User: The target is an Fe-S metabolism associated domain-containing protein from Alteromonadaceae.

Target sequence: MTTSNTPLADQLTNTRGWDNLLRQLMLAGKALEPLPAEQRSEETEVKGCQSRVWLRVSVVDNQLVMQAWSDSKILRGVLAVIQEKVRQLTKPALSEFDFSSWFEAVQLQRYLSQSRANGINEVIKQLRVQSEQPG

Starting nanobody, numbered sequentially along the chain: QVQLQESGGGLVQPGGSLRLSCAASGSVWRSSTTGWYRQDPGKGRELVALIFARNMKSYAGSVKGRFTISRDNAKNTVYLEMSSLKPEDTAVYYCNAKHVYTPYQAIVFWGQGTQVTVSS

Computed backbone of the complex, before any changes:
Amino acid sequence: MTTSNTPLADQLTNTRGWDNLLRQLMLAGKALEPLPAEQRSEETEVKGCQSRVWLRVSVVDNQLVMQAWSDSKILRGVLAVIQEKVRQLTKPALSEFDFSSWFEAVQLQRYLSQSRANGINEVIKQLRVQSEQPG
Amino acid sequence: QVQLQESGGGLVQPGGSLRLSCAASGSVWRSSTTGWYRQDPGKGRELVALIFARNMKSYAGSVKGRFTISRDNAKNTVYLEMSSLKPEDTAVYYCNAKHVYTPYQAIVFWGQGTQVTVSS
């Protein structure tokens, strides 16, 4: 009996109005499982983002574990939405998951337009690269 | 090369039900997300429902609990089951299929649309 484990996405899908969406993103960021500050280094930094982003992905008990951080409060909300989705995905599923359509479904298209989309696309690329690493 | 054809639209009373079909010609569903969108005249298309390659589904808040998307891979067809229809569901409904080549690029195929009218 599987239920939805994406409550942050559910809230965004049901949100109306741009100001409300931004507020829900900031609240969602409080749920982010953070990358510890001592691990926020050049090695874990995702390049190409306007705000700094750090990311680590590992596999524990055959499940993906994503930890991330950003200096941007709103971007931490976007990362939290990604993180809860990643918890539902296996490695094969992550490699093929259509995040672009997912972001449309949760109403993040406007926030992610242009330069912000490039940064998030680099996060998705790194999620896939790190999930494929043997260690 | 890929053609999508919607069918199943029509006139229905409030509270009624309809089943829309989106049939594809050719091989289109590998790594595809398929969706239903709707559009009033003079407005942009609104996302209604998505079905992803591994059958994960997502719905717009306005239709959650009333609409169900499904796929029959053997028939190369995606369905939208609509129940408890309201006048505000009146629109032209379109299906699409998206092939994502890179994080930055996708090819989108659209159908021609089918009219749904909910009126007493």

All structures and rankings here come from computed models of the interface, not from measurements.

The first round pairs T33K with M56W. The nanobody's T33 hydrogen-bonds to target D98 and touches S101, while its M56 rests on target F97. What happens?

Model: The variant ranks far lower than the start, with no reliable binding pose. Both replacements are bulkier and may crowd the interface, but their effects cannot be separated.

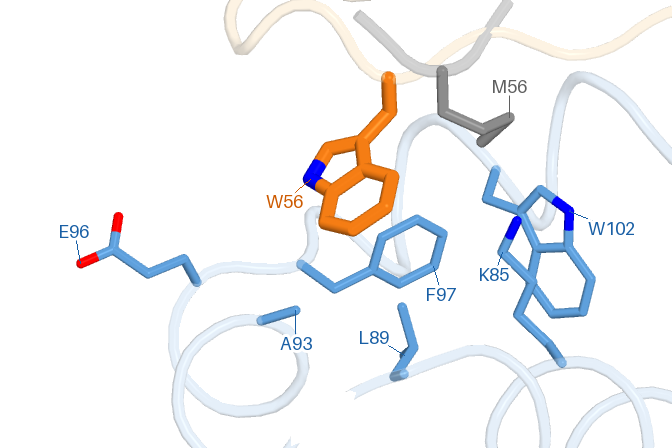
M56W near target E96, F97 and W102, with the old side chain gray, the new one orange and target residues blue. Throughout, dashed lines are the polar contacts of just the one model drawn; the text follows the consensus of the predictions, so the two can differ.

User: What about S58W in CDR2, where the serine only grazes target A105?

Model: It ranks higher and becomes the current lead. The tryptophan packs against target T13, W102 and A105, probably covering a largely nonpolar patch that serine is too small to reach.

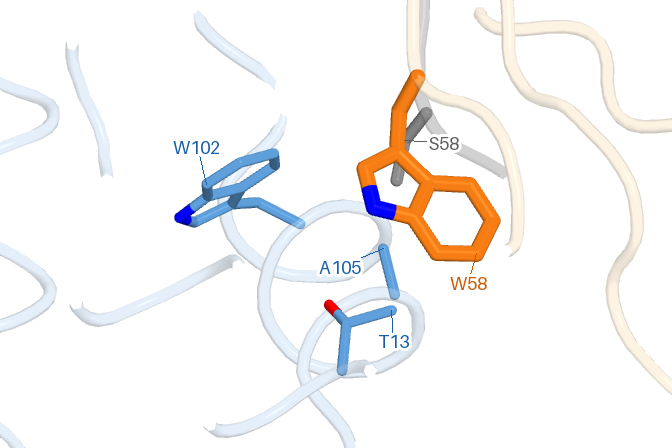
S58W with target T13, W102 and A105.

User: Next come W58Y and Y104N. W58 covers that patch, and Y104 in CDR3 lies against target N121.

Model: Together they rank much lower than the current lead. Y58 keeps target T13 and A105 and hydrogen-bonds to the A105 backbone, but loses W102, while N104 hardly reaches target N121. Smaller side chains may leave too little packing.

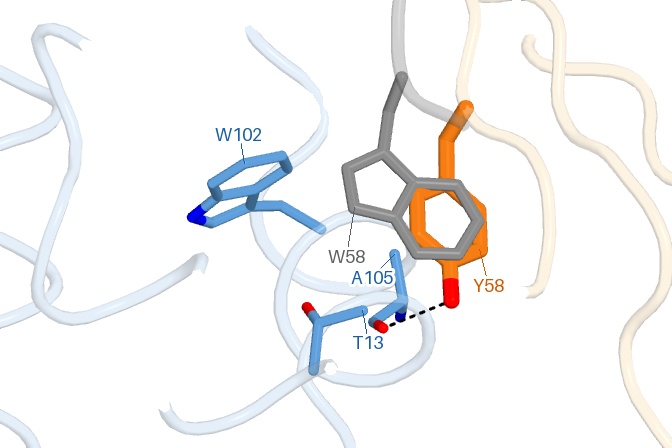
W58Y with target T13, W102 and A105.

User: And R54S? This CDR2 arginine packs along target P92, A93 and E96, forming a salt bridge with E96.

Model: That ranks lower. Serine makes no lasting contact, the pose shifts, and the nanobody's W58 loses target W102. Arginine's reach and positive charge seem to help hold the loop in place.

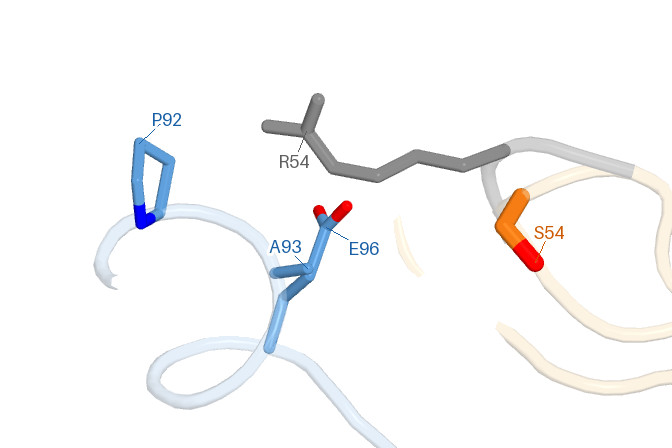
R54S with target P92, A93 and E96.

User: How do T33S and L50Y fare? T33 hydrogen-bonds to and packs against target D98, and L50 in CDR2 touches target S101.

Model: The ranking falls far lower, and no dependable pose emerges. Serine retains a hydroxyl, so crowding by tyrosine is plausible, though losing threonine's methyl could also matter.

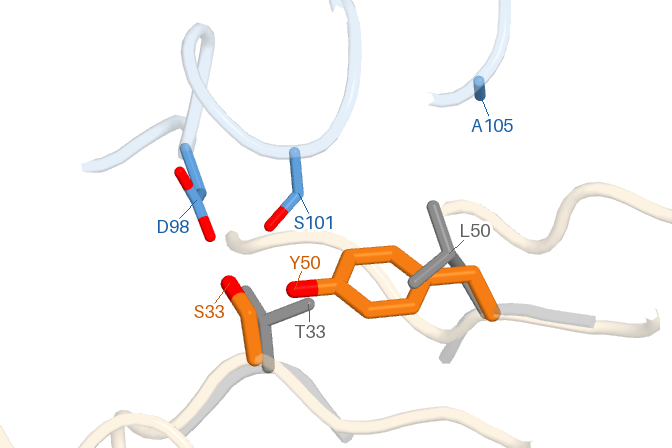
L50Y and T33S laid onto the earlier pose, with target D98, S101 and A105.

User: Now take A53Y with R54Y. A53 brushes target E96, and R54 has its salt bridge and packing.

Model: This pair ranks far lower. Y53 packs against target E96 and Y54 against P92 and A93, but the salt bridge is gone. Aromatic packing apparently cannot replace the charge pairing, although Y53 may carry its own cost.

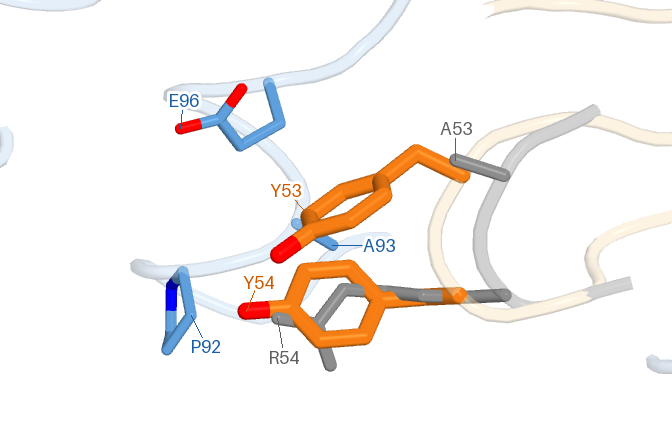
R54Y and A53Y with target P92, A93 and E96.

User: What of L50P with Y104N? L50 contacts target S101, and Y104 contacts target N121.

Model: The combination ranks higher, so both substitutions join S58W in the current lead. P50 only skims target A105, while N104 packs against target N121 and hydrogen-bonds to it, as two amides can. The nanobody's M56 gains target W102, and its W58 gains target A9. The compact proline may let CDR2 settle closer, but neither substitution is tested alone. Y104N's presence here suggests that W58Y is the costlier half of their earlier pairing.

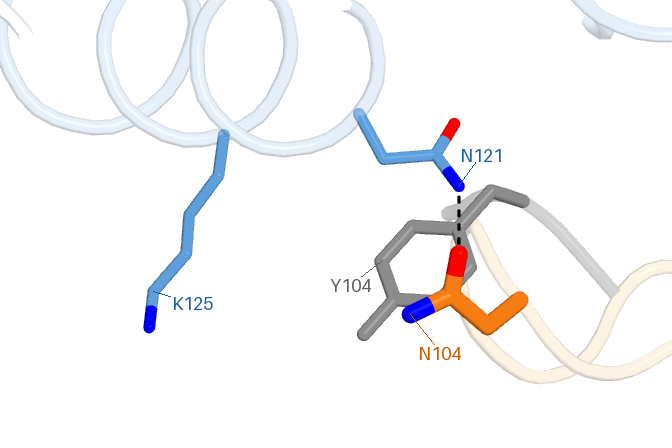
Y104N with target N121 and K125.

User: Then Y59L, at a CDR2 tyrosine that has only a glancing contact with target T13?

Model: It ranks far lower, without a credible pose. So faint a contact does not explain that; the tyrosine may support the nanobody's own structure beside W58.

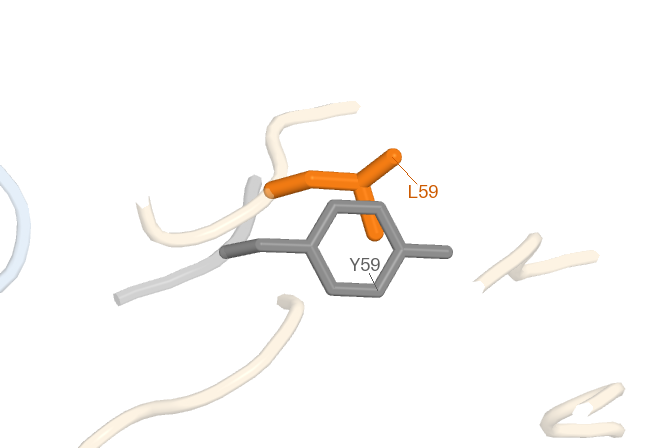
Y59L, with no target residue close enough to be drawn.

User: How about V100L in CDR3? The valine scarcely meets target D98.

Model: The ranking is essentially unchanged, and the current lead keeps valine. Leucine packs against target D98, but the nanobody's K98 loses its salt bridge to that residue, so gain and loss may cancel.

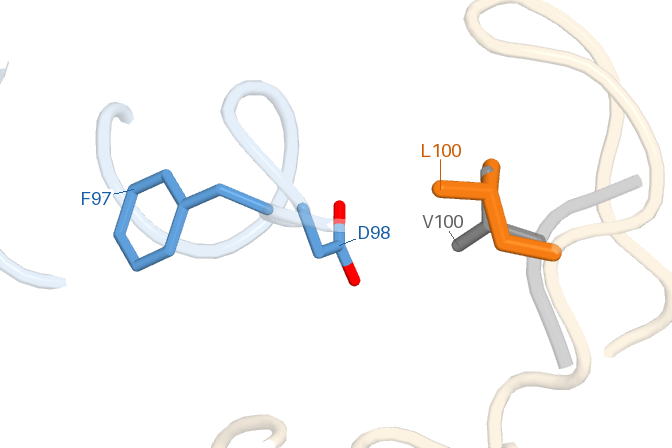
V100L with target F97 and D98.

User: Consider F52Y with R54F. F52 in CDR2 sits against target F97, S101 and W102, while R54 touches target A93 and pairs with E96.

Model: These rank much lower, and the model finds no convincing pose. Tyrosine could push a hydroxyl into a snug aromatic site, and phenylalanine cannot form the salt bridge. Either might be responsible.

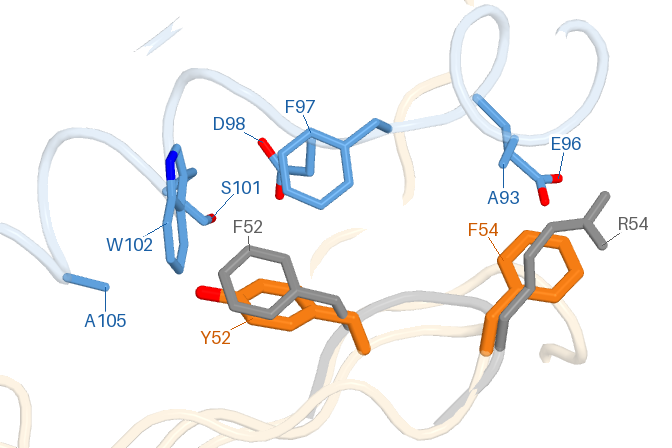
F52Y and R54F laid onto the earlier pose, with target A93, E96, F97, S101 and W102.

User: And R54Y with K98L? R54 pairs with target E96. K98 in CDR3 forms a salt bridge with target D98 and hydrogen-bonds to S100 and S101.

Model: Far lower is where this variant ranks, with its placement uncertain. Removing two positive charges that face acidic target residues is the likely cause, though their shares are unknown.

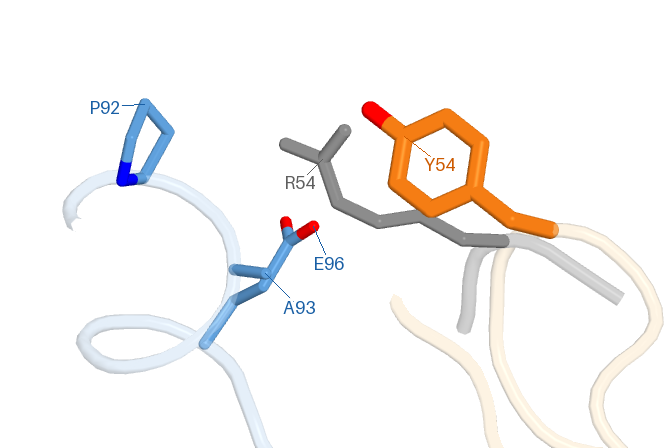
R54Y laid onto the earlier pose, with target P92, A93 and E96.

User: What does T33L do? The CDR1 threonine holds a hydrogen bond to target D98.

Model: It ranks far lower and yields no trustworthy pose. Leucine is larger and has no hydroxyl to offer the aspartate. With lysine and serine also appearing in much lower-ranked pairs, both threonine's shape and its hydroxyl may matter.

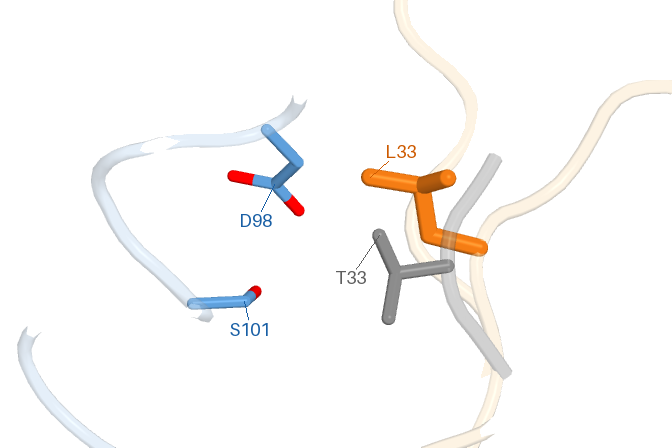
T33L laid onto the earlier pose, with target D98 and S101.

User: Next are W58F and V100I. W58 now touches target A9, D10, T13, W102, A105 and V106, with a hydrogen bond to T13. V100 just grazes target D98.

Model: They rank lower. F58 keeps most of the packing but loses target D10 and the side-chain hydrogen bond to T13, while I100 packs against target D98. Since leucine is tolerated at position 100, the loss of tryptophan's larger ring and NH is the likelier cause.

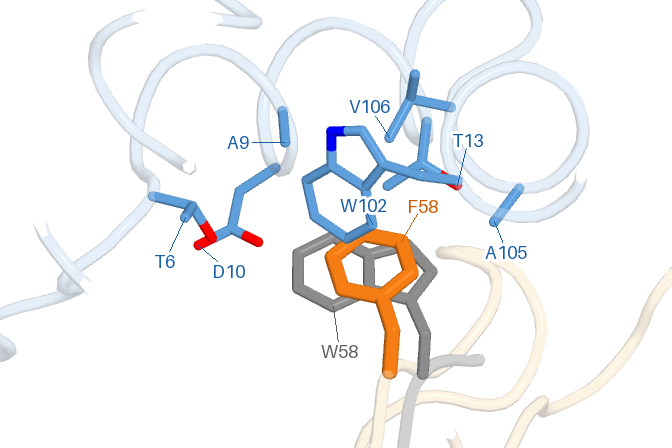
W58F with target A9, D10, T13, W102, A105 and V106.

User: What about K98S, at the lysine linked to target D98, S100 and S101?

Model: The design ranks far lower, and no pose is predicted with confidence. Serine is short and uncharged, so it probably cannot span those partners. V100L loses the salt bridge without a drop, which suggests that lysine's hydrogen bonds and reach matter too.

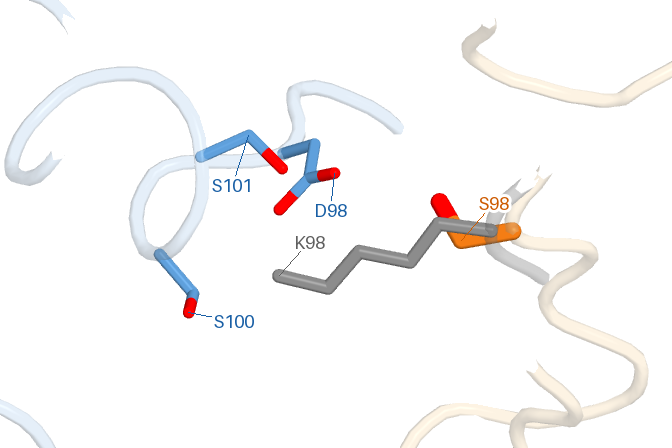
K98S laid onto the earlier pose, with target D98, S100 and S101.

User: And K98P, replacing that same lysine with its salt bridge and hydrogen bonds?

Model: This also ranks far lower, again lacking a reliable pose. Proline may distort the backbone, but the simpler inference is that, like serine and leucine, it lacks lysine's long, charged, hydrogen-bonding side chain.

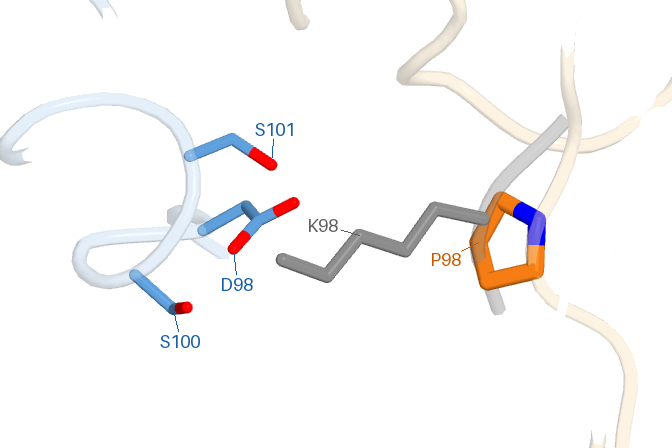
K98P laid onto the earlier pose, with target D98, S100 and S101.

User: Which design is best overall, and what does this target want from a binder?

Model: The best carries L50P, S58W and Y104N. It ranks far higher than the start and has a confidently predicted interface.

Its sequence: QVQLQESGGGLVQPGGSLRLSCAASGSVWRSSTTGWYRQDPGKGRELVAPIFARNMKWYAGSVKGRFTISRDNAKNTVYLEMSSLKPEDTAVYYCNAKHVYTPNQAIVFWGQGTQVTVSS

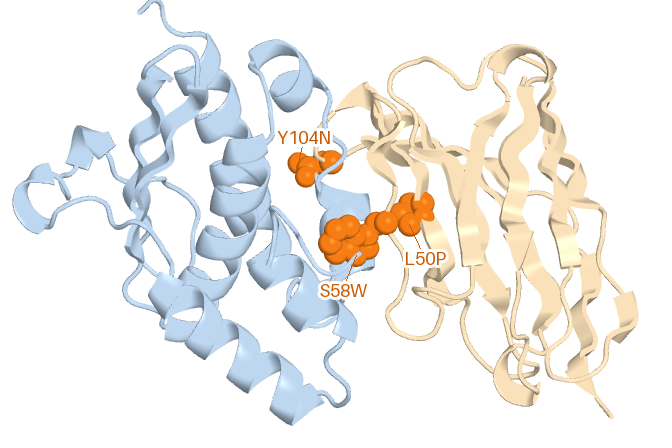
The whole final complex, with the target pale blue, the nanobody pale orange and side chains that differ from the start as orange spheres.

The predictions favor a hydrophobic CDR2 center with polar anchors around it. Nanobody position 58 suits tryptophan, which covers target T13, W102 and A105 and hydrogen-bonds to T13. The nanobody's F52 and M56 cover target F97 and W102, though each is varied only in a pair.

The target's acidic residues call for long, positive side chains: R54 for target E96, and K98 for target D98 and the nearby serines. The nanobody's small T33 adds a hydroxyl for target D98. Compact P50 and polar N104, which faces target N121, are favored together. Framework residues contribute too, although untested: Y37 and L47 meet target E104, and K64 pairs with target D10.

The models argue against removing the charge at nanobody position 54 or 98, putting leucine at 33 or 59, and, less certainly, shrinking the ring at 58. Extra hydrophobic bulk at position 100 brings no predicted gain.